How does a small helical protein hold a surface where greasy and charged side chains lie side by side? Our target, a DUF2292 domain-containing protein from Pectinatus, poses that problem across its helices and strands. Covering hydrocarbon is usually rewarding, but a charge stripped of water needs a partner in return.

The target sequence is: MVNGKNAAALSKINSSAMKIIKKLLREVFHGEITLIVQNSCLIQVERNEKIRLADIAKYDQYAAKAALIDYAPVCRKIQQEFSDLEYGNIVVIIKSGRVVQVERTEKHRFQGFTGMDGEGI

We start from a 91-residue minibinder: SSEIARRRRAGLLSPEEEEEVEREERILEGYEEMVVGKFDGMAAYVRKDFRRRVARGDEGAESDALATLARLEAEEDADLAEVREMKAELQ

Every structure here, and every gain, loss or draw, is a computed estimate rather than a measurement. Each mutant is built on the baseline, the best design so far, and compared with it. The binder meets the target through its second helix, which carries our substitutions from position 19 to 49, and its third, which carries those from 68 to 82.

## Mutant 1: binder positions 23, 38 and 68

R23->F, K38->N and T68->I are predicted to destabilize the complex severely. In the baseline, binder R23 rests against target C41, K38 lies along target R47 despite their like charges, and T68 grazes target I56. The mutant cannot be placed reliably, so we have no new contacts to interpret and cannot single out a cause.

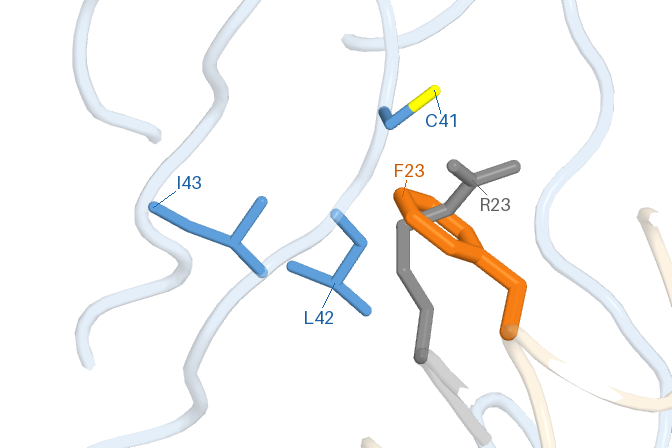
R23->F beside target C41, L42 and I43, with the old side chain gray, the new one orange and target residues blue. The close-ups each come from a single predicted structure, whose polar contacts are dashed; the description keeps to bonds found in a majority of the models.

## Mutant 2: binder positions 27 and 30

With I27->V and G30->R, the modelled interaction gets much weaker. Binder I27 touches target A17 and L42, while G30 has no regular partner. The binder now sits differently, and neither new residue engages. Valine may be too short for that nonpolar patch, though the bulky arginine could also be responsible.

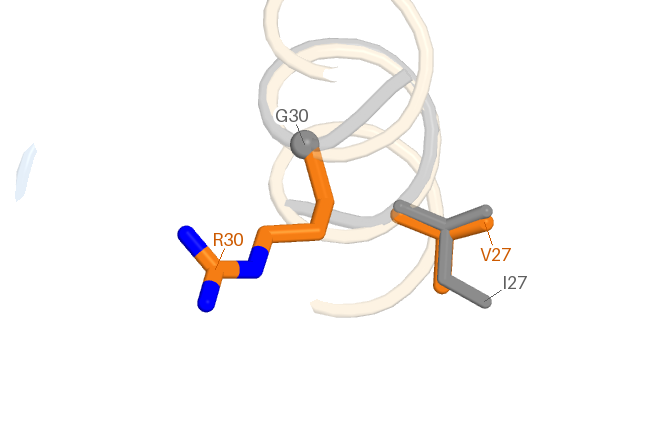
I27->V and G30->R in superimposed binders, with no target residue near enough to draw.

## Mutant 3: binder positions 27, 34 and 49

I27->E, M34->A and D49->N are predicted to be harmless, leaving us about level. Yet the binder shifts, and each position loses its partners: target A17 and L42 for position 27, E46 and R47 for 34, and L53 for 49. These contacts do not explain the draw, and we keep the baseline.

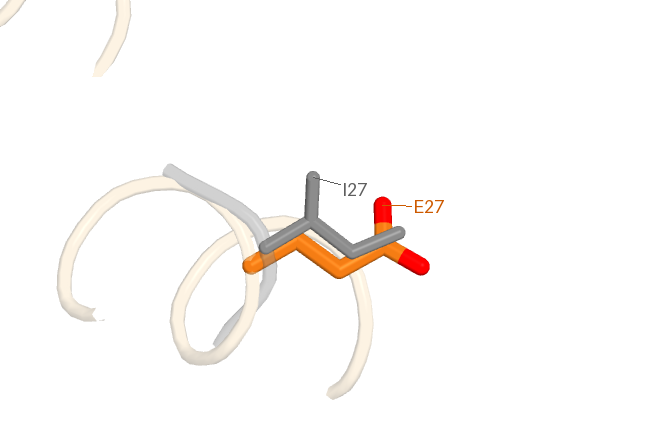
I27->E in superimposed binders, with no target residue within drawing range.

## Mutant 4: binder positions 19, 24 and 75

The mutant carrying E19->A, E24->Q and E75->H outperforms in silico. Binder position 19 has no lasting contact either way. Glutamine at 24 stays against target N14 but loses the hydrogen bond to target S16. Binder E75 lay against target Y59, close to the like charge of D60; histidine keeps the first contact and hydrogen-bonds to D60.

Trading repulsion for a hydrogen bond is a plausible reason, although no substitution is tested alone. Binder Y31, K38 and F39 also gain contacts with target E27, I51 and Y59, respectively, while binder Y45 leaves target I51. All three substitutions enter the baseline.

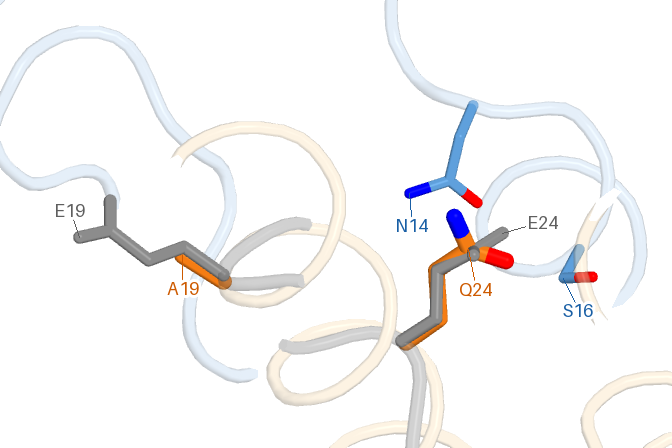
E24->Q and E19->A, shown with target N14 and S16.

## Mutant 5: binder positions 20, 27 and 79

E20->S, I27->N and D79->R are predicted to be very harmful. In the baseline, binder E20 brushes target N14, I27 meets target L42 and I43, and D79 forms a salt bridge with target K23 near target E27. All of this disappears as the binder moves. Arginine might be repelled by that lysine, and asparagine is a poor match for hydrocarbon, but we cannot separate the effects.

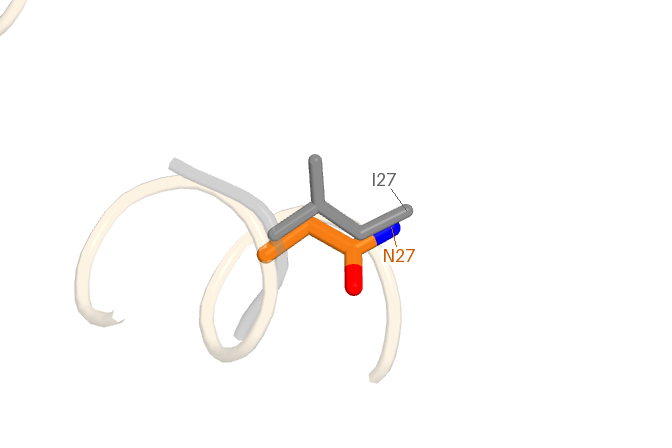
I27->N in overlaid binders, with no target residue close enough to show.

## Mutant 6: binder positions 39 and 71

F39->Y with R71->Y underperforms badly in silico. Binder F39 lies against target Y59, and R71 forms a salt bridge with target D60. Tyrosine cannot supply that positive charge, which may matter, but no dependable arrangement emerges to show what either new side chain does.

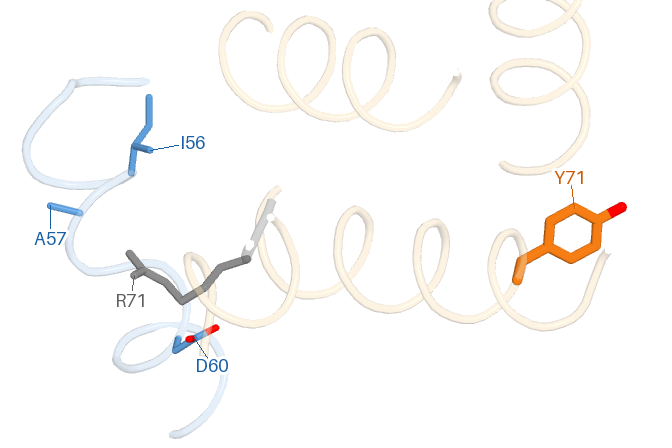
R71->Y, overlaid on the baseline complex, with target I56, A57 and D60.

## Mutant 7: binder positions 31, 39 and 49

For Y31->W, F39->L and D49->E, we see a far weaker modelled interaction. Binder Y31 spreads across target I20, K23, L24 and E27, hydrogen-bonding to the last, while F39 meets target Y59 and D49 meets target L53. The mutant's placement is uncertain. Tryptophan, larger and lacking the hydroxyl, is a reasonable suspect.

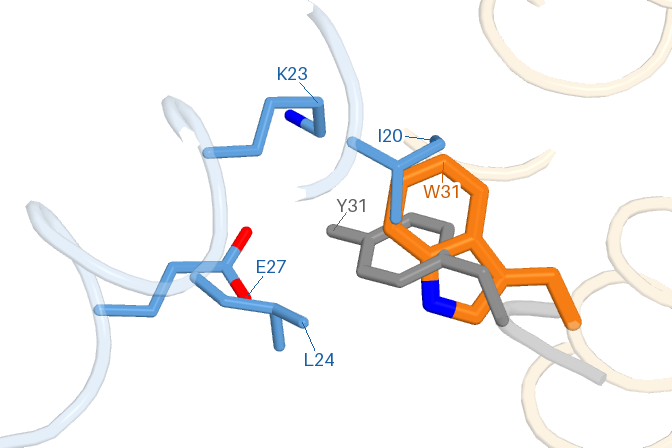
Y31->W, overlaid on the baseline complex, with target I20, K23, L24 and E27.

## Mutant 8: binder positions 68 and 79

T68->S and D79->Q are predicted to destabilize the complex greatly. The binder relocates, giving up the light touch of T68 on target I56 and the salt bridge from D79 to target K23. Neither replacement finds a partner. With both changed and the whole binder displaced, the contacts cannot tell us which is responsible.

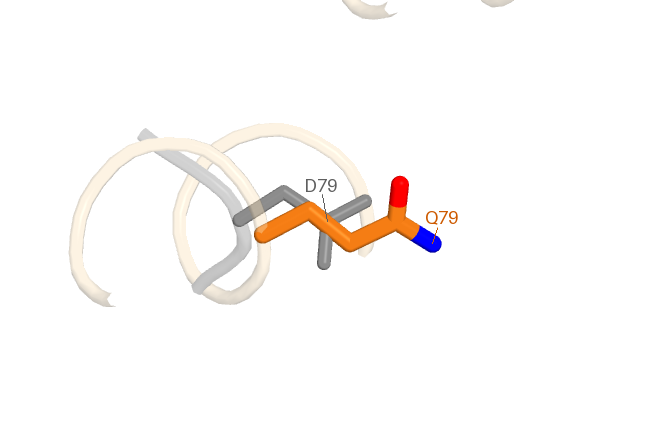
D79->Q in superimposed binders, with no target residue near enough to draw.

## Mutant 9: binder positions 24 and 49

Q24->K and D49->K together weaken the modelled interaction sharply. The original residues touch target N14 and L53, respectively, whereas neither lysine holds a contact in the altered arrangement. The added positive charge may be unwelcome on a surface with its own lysines and arginines, though no particular clash is evident.

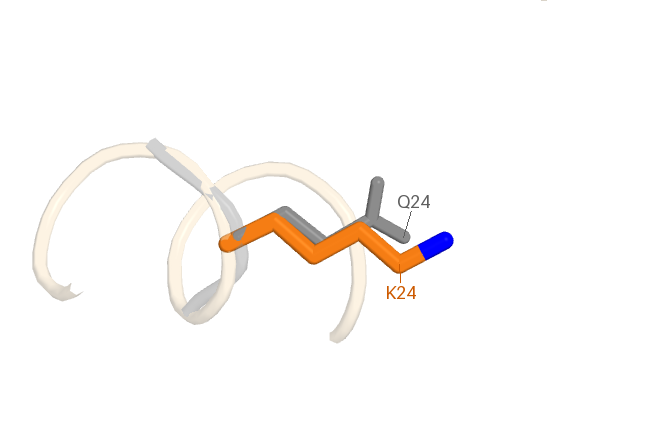
Q24->K in overlaid binders, with no target residue within drawing range.

## Mutant 10: binder positions 20, 35 and 79

E20->N, V35->T and D79->E leave the predicted stability essentially unchanged. Binder position 20 loses its faint contact with target N14, while threonine turns a glancing contact with target R47 into a hydrogen bond. Glutamate at 79 trades the salt bridge to target K23 for a backbone hydrogen bond with that residue and a hydrogen bond to target Y59, but lies against the like-charged target E27. Gains and losses may cancel, and the baseline stays.

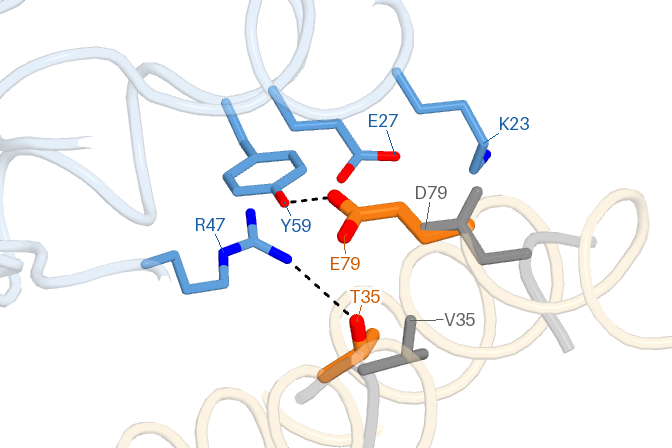
D79->E and V35->T among target K23, E27, R47 and Y59.

## Mutant 11: binder positions 27 and 28

I27->K plus L28->F is predicted to be harmful. Binder I27 and L28 cover a nonpolar stretch made of target L42, I43 and I20. The binder moves, and neither replacement keeps hold. A charge and a rigid ring may suit this stretch less well than two branched aliphatic chains.

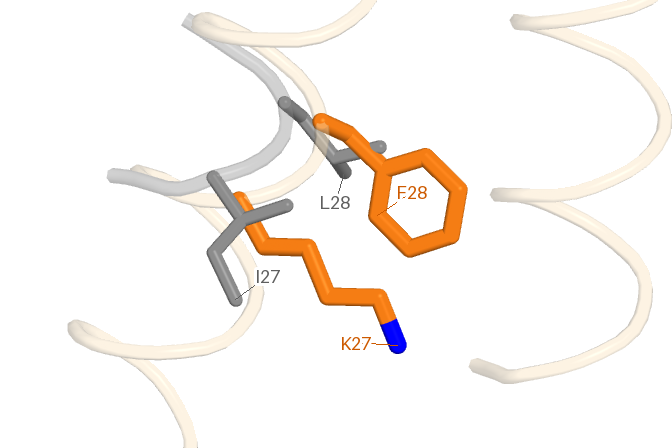
I27->K and L28->F in superimposed binders, with no target residue close enough to show.

## Mutant 12: binder positions 49 and 82

With D49->Q and E82->V, the design falls far behind in silico. Binder D49 touches target L53, and E82 both lies along target K23 and pairs with its charge. The repositioned mutant keeps neither interaction. Valine cannot form a salt bridge, which offers a likely, though unisolated, explanation.

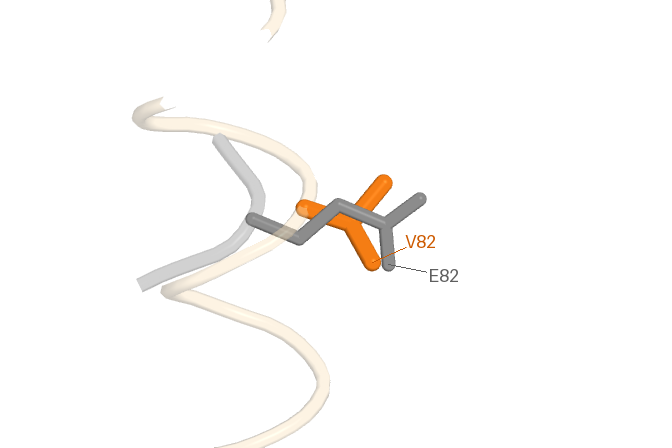
E82->V in overlaid binders, with no target residue near enough to draw.

## Mutant 13: binder positions 45 and 68

Y45->I and T68->I are predicted to stabilize the complex. Binder Y45 contacts target R52, L53 and I56; isoleucine exchanges R52 for I51, giving it wholly aliphatic partners. That match is the more apparent explanation, since position 68 still only skims target I56, though isoleucine there might help indirectly. It also appeared in mutant 1, so it is evidently tolerable in other company.

Elsewhere, binder Q24 gains a hydrogen bond to target S16, and binder I27 swaps target I43 for I20. We carry both substitutions forward.

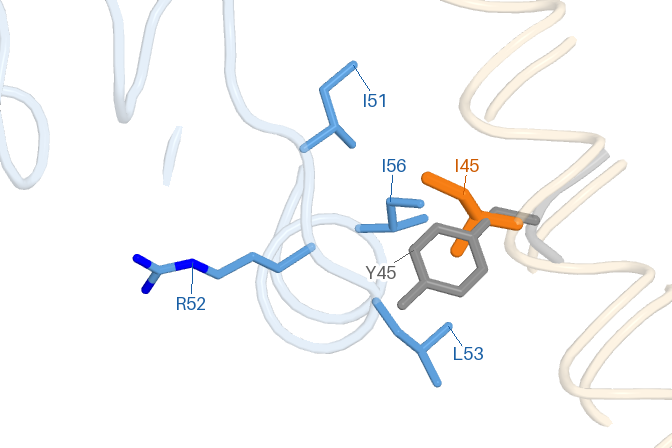
Y45->I beside target I51, R52, L53 and I56.

## Mutant 14: binder positions 49 and 82

D49->E and E82->D are predicted to be harmless, with no real gain. Glutamate at 49 still touches target L53. The shorter aspartate at 82 no longer lies along target K23 but keeps the salt bridge, suggesting that charge matters more than length here. Binder E89 gains a salt bridge to target K19, while binder I27 loses target I20. The baseline stands.

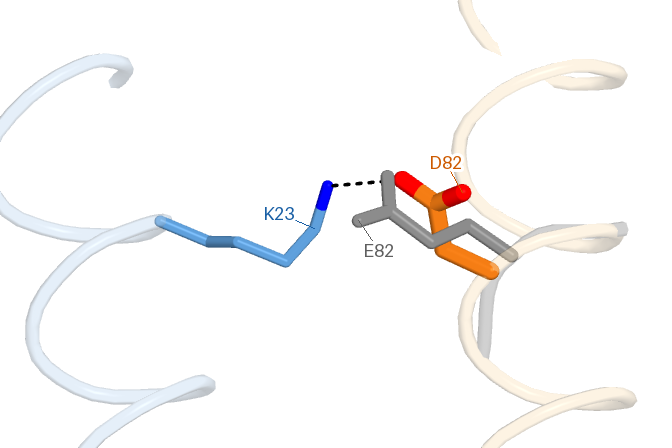
E82->D next to target K23.

## Mutant 15: binder positions 23, 31 and 42

After R23->V, Y31->R and M42->W, the modelled interaction is much weaker. The binder shifts, losing R23's contact with target C41, Y31's broad hold around target I20 and L24, and M42's fit against target I51, I56 and Y59. Putting a charge on one greasy patch and a bulky ring on another is plausibly too disruptive.

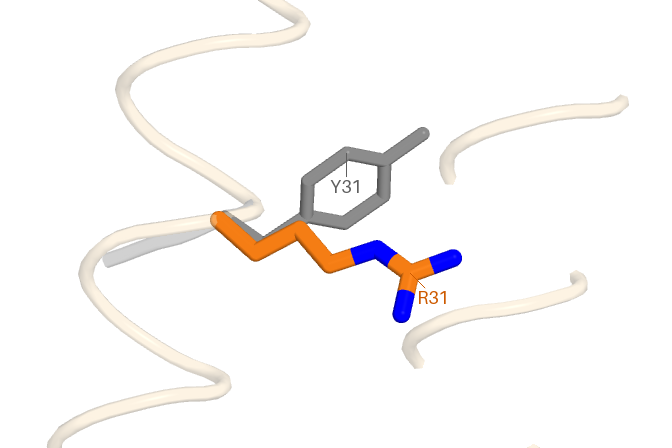
Y31->R in superimposed binders, with no target residue within drawing range.

## Mutant 16: binder positions 23, 31 and 38

R23->H, Y31->W and K38->R underperform in silico. Histidine exchanges target C41 for a hydrogen bond to the backbone of target L42. Arginine at 38 keeps the lysine's salt bridge to target E49 and adds one to target E27. Tryptophan, however, retains only target I20 and K23, losing L24 and the hydrogen bond to E27, and binder I27 and M86 both leave target I20. The lost packing probably outweighs the new polar bonds, consistent with our suspicion in mutant 7.

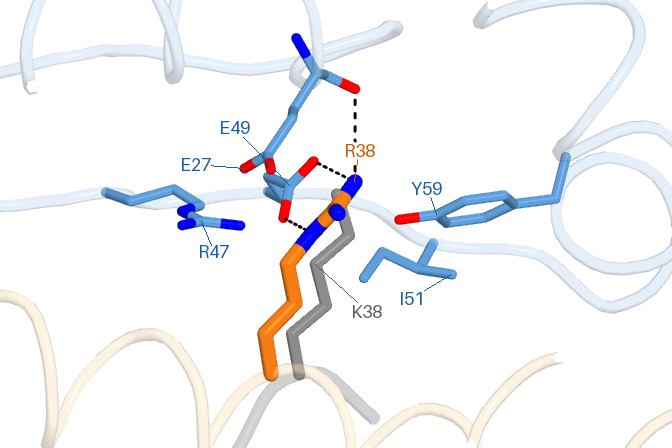
K38->R among target E27, R47, E49, I51 and Y59.

## Mutant 17: binder positions 24, 39 and 79

Q24->E, F39->A and D79->Q are predicted to be helpful. Restoring glutamate at binder position 24 preserves the contacts with target N14 and S16, while alanine at 39 gives up target Y59. Glutamine at 79 loses the salt bridge to target K23 but replaces repulsion from target E27 with a hydrogen bond, and binder E82 still pairs with that lysine.

This exchange may explain the gain. However, D79->Q also appeared in mutant 8, so any benefit seems to depend on context. We keep all three substitutions.

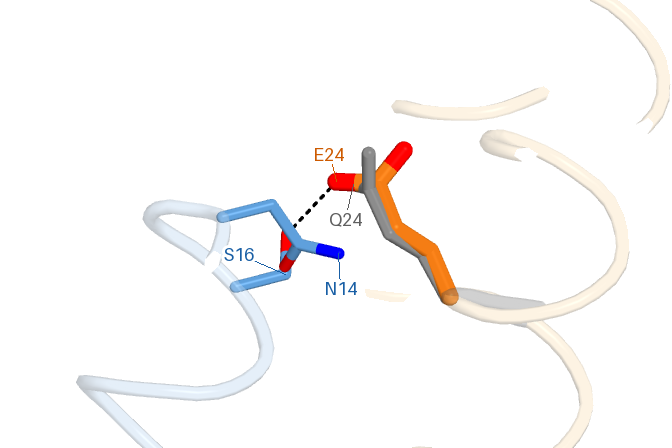
Q24->E beside target N14 and S16.

## What this target asks of a binder

Mutant 17 is the best design overall, predicted to be far ahead of the start and with a confidently modelled interface. Its net substitutions are E19->A, F39->A, Y45->I, T68->I, E75->H and D79->Q.

Its sequence is: SSEIARRRRAGLLSPEEEAEVEREERILEGYEEMVVGKADGMAAIVRKDFRRRVARGDEGAESDALAILARLEAHEDAQLAEVREMKAELQ

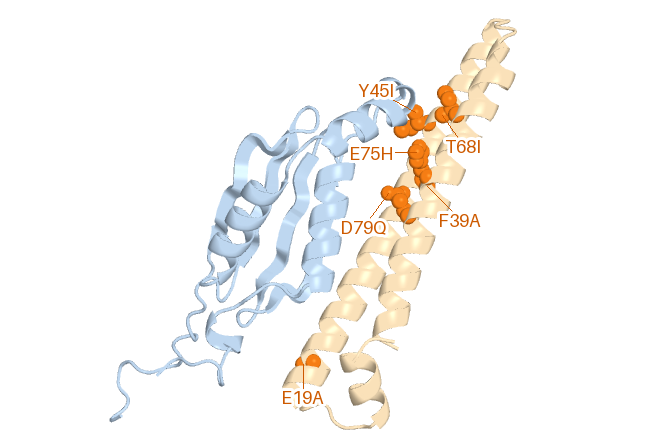
The final complex, with the target pale blue, the binder pale orange and side chains that differ from the start as orange spheres.

The predictions favor nonpolar cover for two regions. Binder I27, L28, Y31 and M86 gather around target I20, with I27 reaching target L42 and the hydroxyl-bearing Y31 bonding to target E27. Binder M42, I45, V46 and L72 gather around target I56, with I45 also meeting target I51 and L53. Between these regions, binder M34 lies across the target's strand from V45 to R47.

Around this packing, they favor matched polar partners: binder K38 for target E49, binder R71 for target D60, an acid at binder position 82 for target K23, and glutamate or glutamine at binder position 24 for target S16. Hydrogen-bonding side chains such as binder H75 and Q79 appear preferable to acids facing target D60 and E27.

They argue against replacing binder I27 or Y31, enlarging M42, removing the charges at 71 and 82, or adding lysines at 24 and 49. Since every substitution came in company, these are inferences, but the predictions suggest preserving the packing first and then relieving like-charge encounters around it.